# Substitutions in a minibinder against an XRE family regulator

The target was an XRE family transcriptional regulator from Betaproteobacteria.

Target sequence: MFRAPRPAQLPHLHSLLDNIGRNDADLAKFLDISPRTLGSYRSKGQAPRVVMLSLFWESTWGQSAANCDAVNWGRLQFQENAMLKRQVAKLQRQILELEKALAEVDKAANSPIFDVR

Starting binder sequence: SEKEIYAKGLEEFRKALAGDPDKGKNVFMYTELKLVIMAGNKEEAKRLYAEYKEKFKKYNYPPERVKKLEALYEEMLNQ

Predicted starting complex, target first:
Amino acid sequence: MFRAPRPAQLPHLHSLLDNIGRNDADLAKFLDISPRTLGSYRSKGQAPRVVMLSLFWESTWGQSAANCDAVNWGRLQFQENAMLKRQVAKLQRQILELEKALAEVDKAANSPIFDVR
Amino acid sequence: SEKEIYAKGLEEFRKALAGDPDKGKNVFMYTELKLVIMAGNKEEAKRLYAEYKEKFKKYNYPPERVKKLEALYEEMLNQ
Repeated sequence: MFRAPRPAQLPHLHSLLDNIGRNDADLAKFLDISPRTLGSYRSKGQAPRVVMLSLFWESTWGQSAANCDAVNWGRLQFQENAMLKRQVAKLQRQILELEKALAEVDKAANSPIFDVR
Repeated sequence: SEKEIYAKGLEEFRKALAGDPDKGKNVFMYTELKLVIMAGNKEEAKRLYAEYKEKFKKYNYPPERVKKLEALYEEMLNQ
């Protein structure tokens, strides 16, 4: 089951940085810090909480947390899709049975003893 | 709802900001304003946007980020 990280329970700093996927020069510019300060955060595996939250809301996890209802609707759509696929499979079996029945009628029509009245 | 999630996120962000000695940093103003806009608080968003827009200009905050905020702000006003 998928669960997006929440603002109250942030991922580890390295996970946030990996999720954003930008090079350190871009991240330092975004955070308005020196590259040396960013390097210090990476080395410690820690940053001030306000920095962590800024990174979280820049990440796709922040977007996923905000779209919690969209994730739930996606699950409902998967369930409906599965039901529709089962219905299609059922209809395909019905078509196959009708084709088989038509083939039997065709055989009977070609038999000397068969009379369609 | 999505707006309630943003409002909760704003609350957590402001708690963290209050305890940080660098609370005037441009990235923190950007994130705060974004959360206020996305939470849908039009009165607060208008006030903060006016204040922070002048500060972004004064401190030469990246124009591409200011433009993104402006788009979000205008979208909020059209709801």

All structures and binding outcomes here came from prediction, and none was measured.

## I5A

The first variant, I5A in the binder's first helix, ranked about level with the starting design. Isoleucine had rested against the target's A65 and A66, while alanine met A66 and D69. A large hydrophobic side chain seemed unnecessary here. The starting design remained the parent sequence, the one on which the next variant was built.

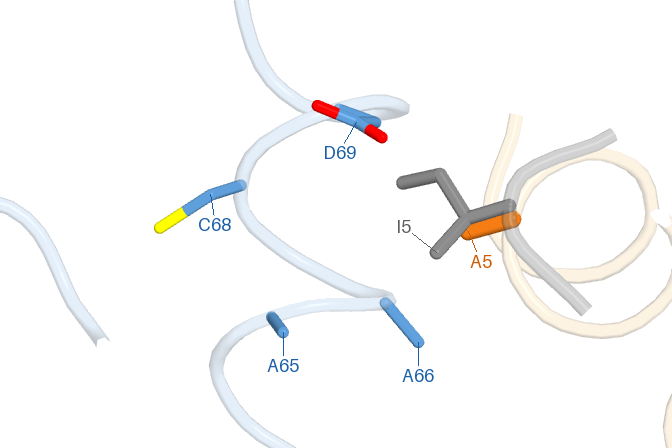
I5A, with the old side chain in gray, the new one in orange and target residues A65, A66, C68 and D69 in blue. The close-ups each come from a single predicted structure, whose polar contacts are dashed; the text goes by what most predictions agree on, which may be fewer bonds.

## L35Y

L35Y, in the binder's second helix, was predicted to bind far worse than the parent sequence. Leucine had lain against the target's W57, a good hydrophobic match. With tyrosine, the binder could not be placed reliably, perhaps because a rigid ring with a polar tip did not fit the space.

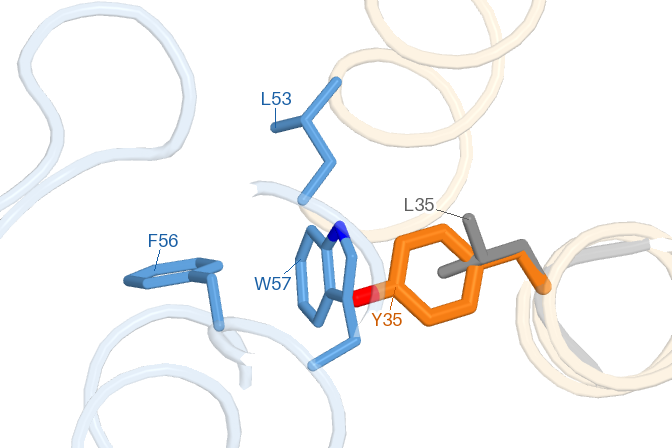
L35Y laid onto the earlier design's pose, beside target residues L53, F56 and W57.

## E12M/F13K

The double substitution E12M/F13K scored far below the parent sequence. In the binder's first helix, E12 had formed a salt bridge with target R49, and F13 had covered target V50 and L53. The variant had no dependable binding geometry. It removed a charge pair and brought a positive charge to a hydrophobic patch near an arginine, and either change could have been responsible.

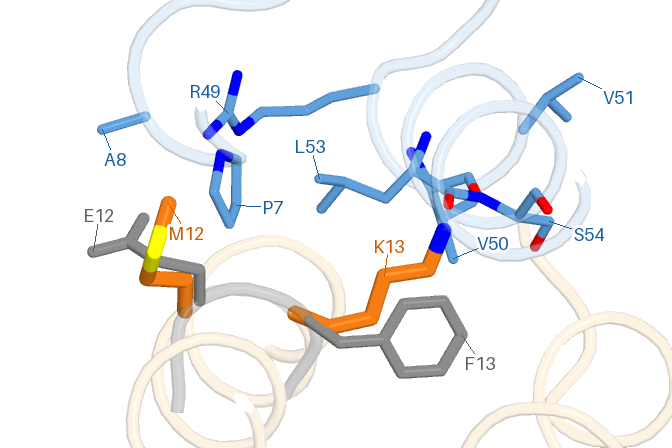
E12M/F13K overlaid on the earlier design's pose, with target residues including R49, V50 and L53.

## E12S

E12S ranked worse than the parent sequence. Serine is short and neutral, so it could not replace the salt bridge to the target's R49, and the binder's placement became uncertain. Since binder F13 was untouched this time, the result suggested that the glutamate mattered in its own right.

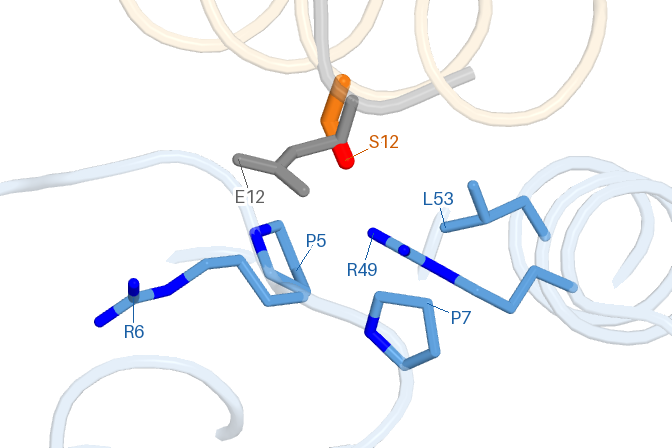
E12S near target residues P7, R49 and L53.

## F28V/T31Q

F28V/T31Q was a much poorer predicted binder than the parent sequence. From the binder's second helix, F28 had contacted target V50 and V51, while T31 sat against target W57. No convincing complex emerged for the variant. Valine may have left a gap, or the longer, polar glutamine may have crowded the tryptophan, but the two effects could not be separated.

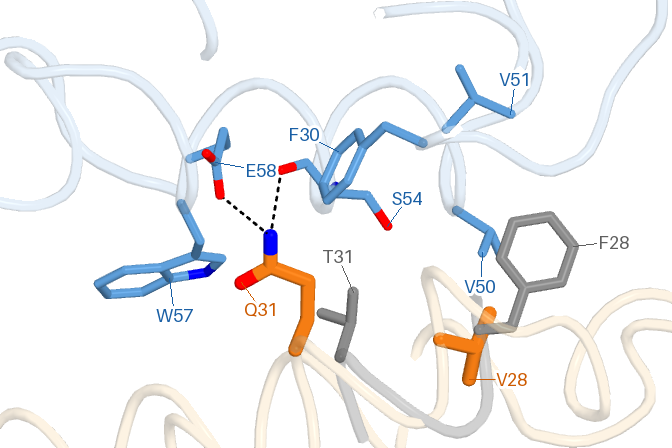
F28V/T31Q among target residues including V50, V51, S54 and W57.

## I5P

I5P scored above the parent sequence and took its place. Where isoleucine had met the target's A65 and A66, proline touched its F2 and C68. Elsewhere, binder K25 gained a hydrogen bond to the backbone of target D32. Proline is often tolerated near the start of a helix, and the changed contacts hinted that the binder had settled a little differently on the target.

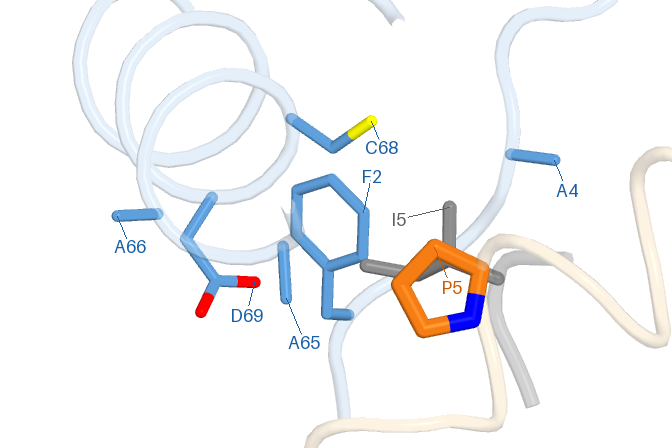
I5P with target residues F2, A65, A66 and C68.

## E2S/M29K

Added to I5P, E2S/M29K was predicted to bind better and became the new parent sequence. Binder position 2 only grazed the target, at A65 before and A66 after, and position 29 in the second helix had no consistent partner in either form. Binder K25 gained contact with target D32, and binder K68 no longer lay near the similarly charged target R22. These indirect shifts might have helped, but the substituted residues' own contacts did not explain the gain, and neither could be credited alone.

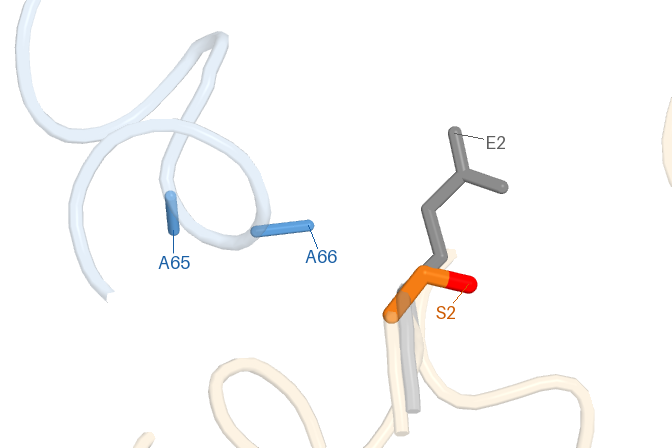
E2S beside target residues A65 and A66.

## K25F/V27Q

K25F/V27Q ranked far worse than the updated parent sequence. In a binder loop, K25 had leaned on target D32 and hydrogen-bonded to its backbone, whereas phenylalanine found no lasting contact. Binder V27 had nestled against target F30 and L31, but glutamine only skimmed these and D32. A polar contact and a hydrophobic one had thus faded together, and either loss might account for the drop.

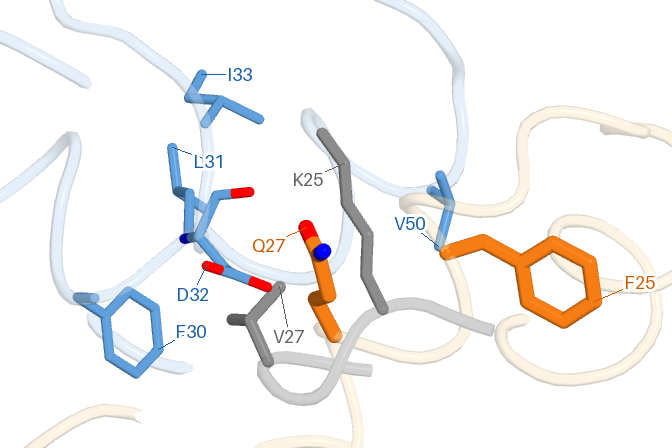
K25F/V27Q with target residues F30, L31, D32 and I33.

## A16R

By the model, A16R was less likely to bind than the parent sequence. The small alanine in the first helix had fitted against the target's R49 and V50. Arginine reached target R49 and L53, and binder F13 lost its contact with target V50. Placing one positive charge beside another probably cost more than the variant recovered through new contacts elsewhere.

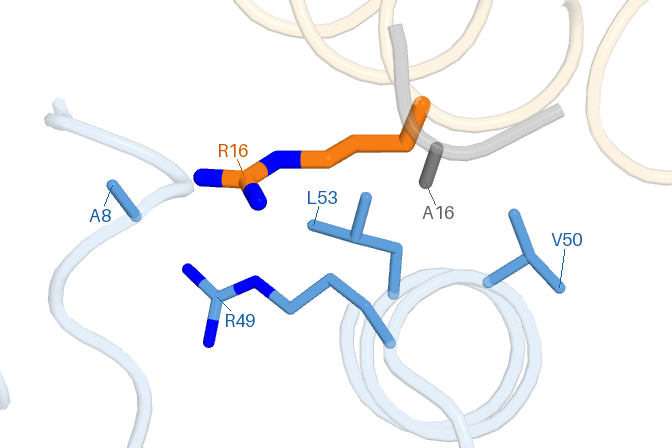
A16R near target residues R49, V50 and L53.

## F28T

F28T scored below the parent sequence. The phenylalanine ring had rested on the target's V50, which threonine hardly reached, and binder A16 also lost touch with that valine. A short, partly polar side chain appeared to cover this hydrophobic spot poorly.

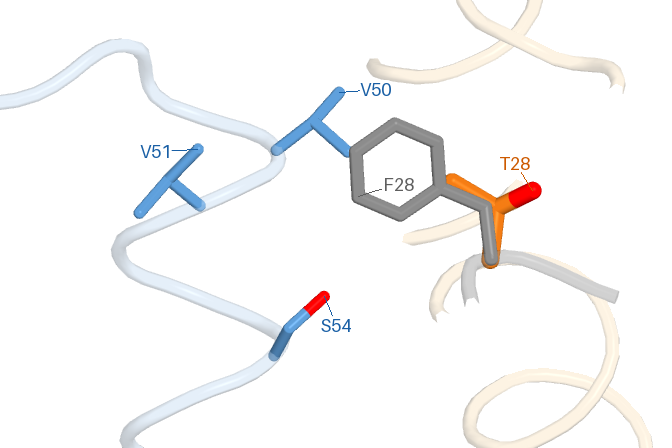
F28T facing target residues V50, V51 and S54.

## F13Y/L35W

The F13Y/L35W variant was predicted to bind far worse than the parent sequence. Binder F13 had engaged target V50 and L53, and binder L35 had engaged target W57, but now no trustworthy arrangement of the two chains was found. Tyrosine added a hydroxyl at a nonpolar contact, and tryptophan added considerable bulk. Crowding at position 35 would agree with L35Y, although this pair did not isolate the cause.

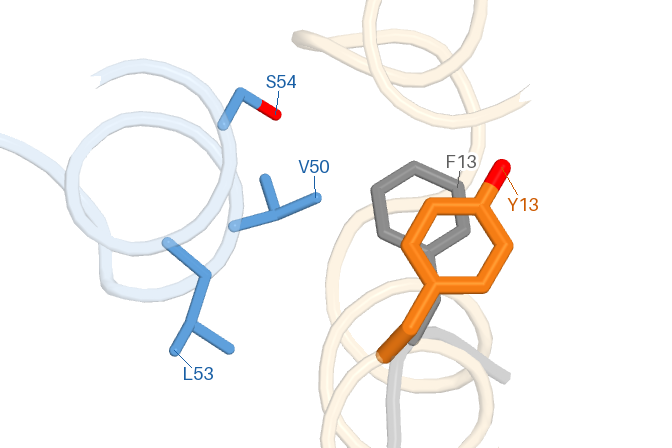
F13Y with target residues V50, L53 and S54.

## N26L

N26L scored about the same as the parent sequence and was not kept. At this position early in the binder's second helix, neither asparagine nor leucine made a persistent contact with the target. Extra hydrophobicity presumably offered little without a surface to meet.

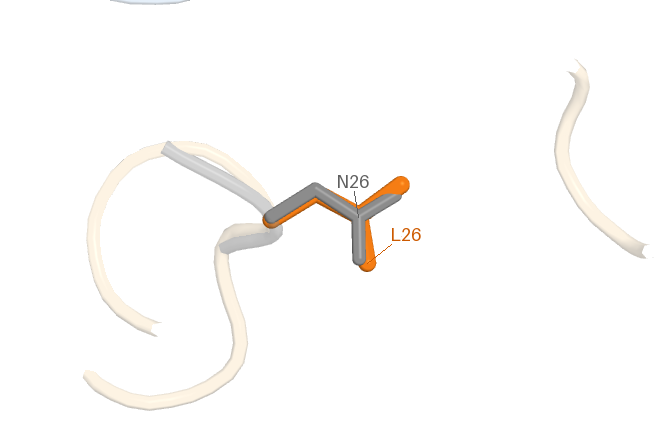
N26L, with no target residue close enough to be drawn.

## F13I

F13I made a poorer predicted binder than the parent sequence. Phenylalanine had spanned the target's V50 and L53, while isoleucine retained only L53. Binder F28 picked up contacts with target V51 and S54, evidently without making up the difference. Hydrophobicity alone seemed insufficient at position 13, where the ring's reach probably counted too.

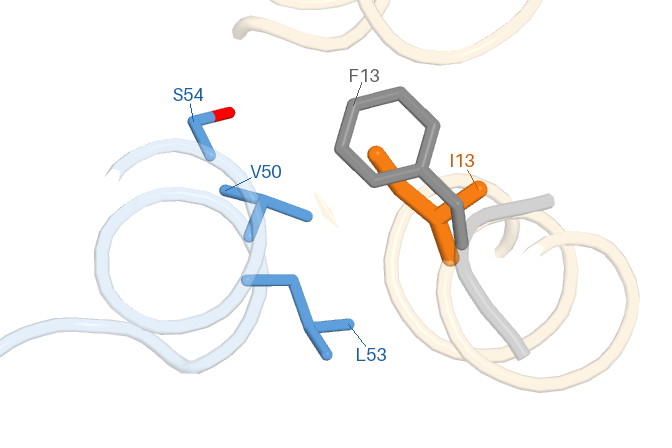
F13I beside target residues V50, L53 and S54.

## F28M

With F28M, the binder ranked worse than the parent sequence. Methionine preserved the contact with the target's V50, but binder A16 lost its own contact there, and binder E12 parted from target P7. A flexible chain may have supported the surrounding interface less well than a flat, rigid ring.

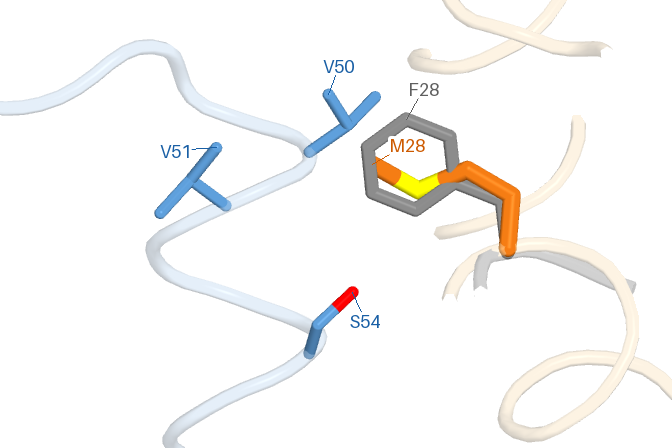
F28M near target residues V50, V51 and S54.

## F28L

F28L was also predicted to bind worse than the parent sequence. Leucine still met the target's V50, and the only contact lost was binder K25's packing against target D32, so the contacts explained little. Taken with threonine and methionine, however, leucine pointed to a preference for phenylalanine's size and shape.

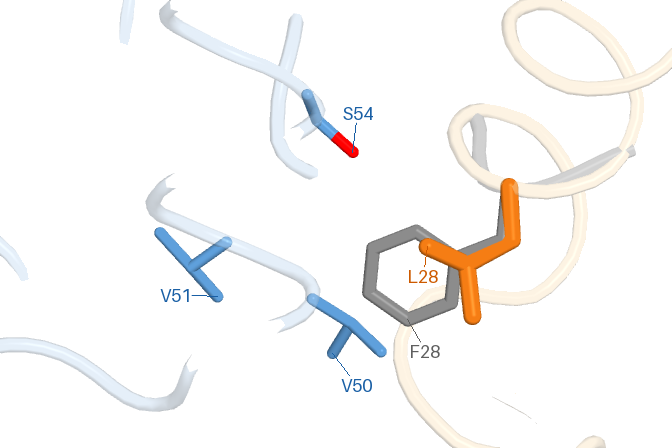
F28L alongside target residues V50, V51 and S54.

## K25S

The loop substitution K25S scored below the parent sequence. Lysine had lain along the target's D32 and donated a hydrogen bond to its backbone, whereas serine only brushed that residue. Contacts gained elsewhere, including binder P62 with target K29, did not compensate. Serine can also donate hydrogen bonds, but it was probably too short to make this one.

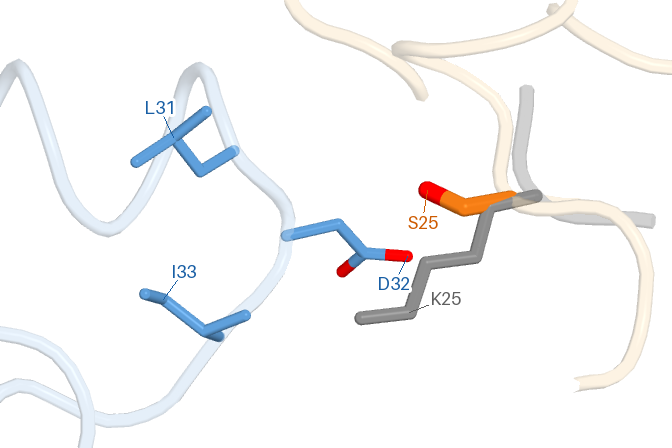
K25S with target residues L31, D32 and I33.

## R65A

R65A, in the binder's fourth helix, was a better predicted binder and became the parent sequence. Arginine had touched the target's F30 while holding a positive charge near its R22. Alanine kept the F30 contact without that charge, so relief of repulsion was a plausible explanation. The arginine had paired with target E58 in several earlier variants, but it appeared dispensable.

The second helix also gained contacts: binder F28 met target V51, binder Y30 met target E58, and binder T31 hydrogen-bonded to target S54. Some packing by binder E12, A16 and K25 was lost in exchange.

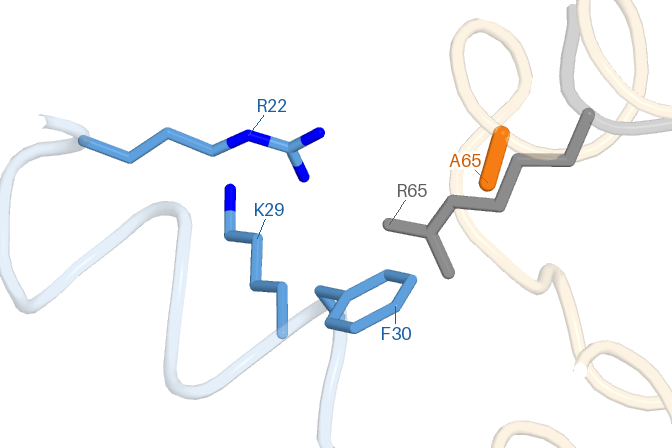
R65A near target residues R22, K29 and F30.

## P5S

P5S ranked about even with the new parent sequence, so proline stayed. By now the proline made only glancing contact with the target's W57, A65 and D69. Serine formed a hydrogen bond to D69 without a clear benefit. The tie suggested that proline's ring was not essential, at least in this background.

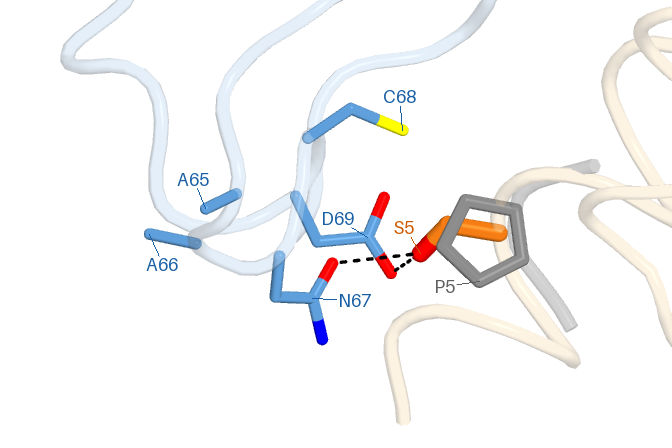
P5S with target residues including A65, A66 and D69.

## L35P

L35P was far less likely to bind than the parent sequence, by the model. The leucine that had met the target's W57 was gone, and the binder had no reliable position. Proline lacks the backbone hydrogen-bond donor needed within a helix, so it may have distorted the second helix as well as removing a hydrophobic contact.

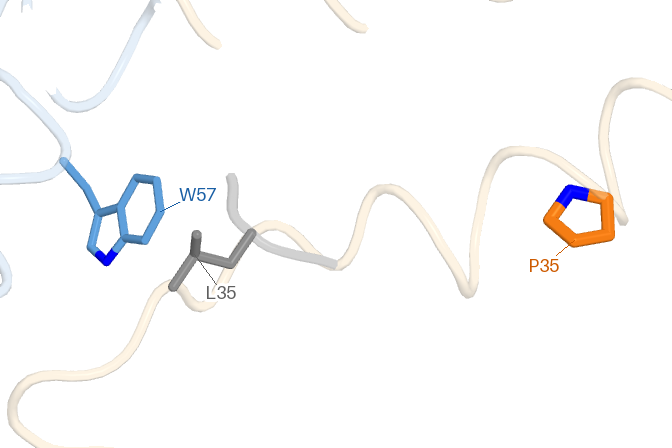
L35P laid onto the earlier design's pose, next to target residue W57.

## The final design: E2S/I5P/M29K/R65A

The best design carried E2S, I5P, M29K and R65A. It ranked far better than the starting design, and its interface was predicted with confidence.

Final sequence: SSKEPYAKGLEEFRKALAGDPDKGKNVFKYTELKLVIMAGNKEEAKRLYAEYKEKFKKYNYPPEAVKKLEALYEEMLNQ

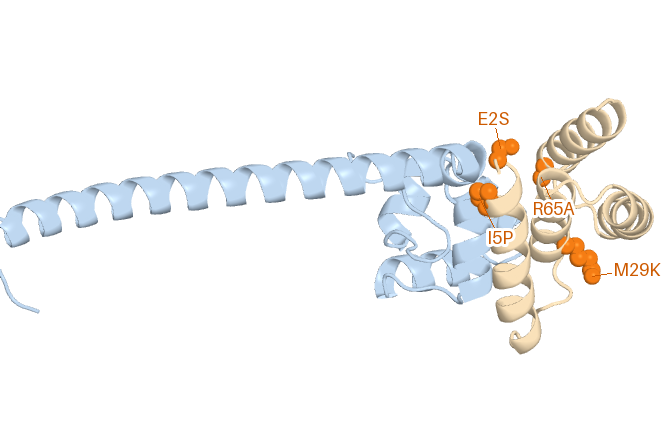
The whole final complex, with the target in pale blue, the binder in pale orange and side chains that differ from the start as orange spheres.

## What this target wants from a binder

The predictions favored a closely fitted hydrophobic center supplied by the binder's first two helices. Phenylalanines at binder positions 13 and 28 covered target V50, V51 and L53, and smaller hydrophobic replacements ranked worse. Binder L35 suited target W57, while binder V27 lay against target F30 and L31.

Around that center, they favored an acidic side chain at binder position 12 for target R49, and a long hydrogen-bond donor at 25 for the backbone of target D32. In the final model, binder Y30 and K34 also made polar contacts with target E58, as did binder T31 with target S54, though none of these was tested alone. Small, neutral alanine was preferred at binder positions 16 and 65, while 5 and 26 tolerated change.

The choices to avoid, by these predictions, were arginine next to the target's R49 or R22, shorter side chains at binder positions 12, 13, 25 and 28, and a bulky aromatic residue or proline at 35.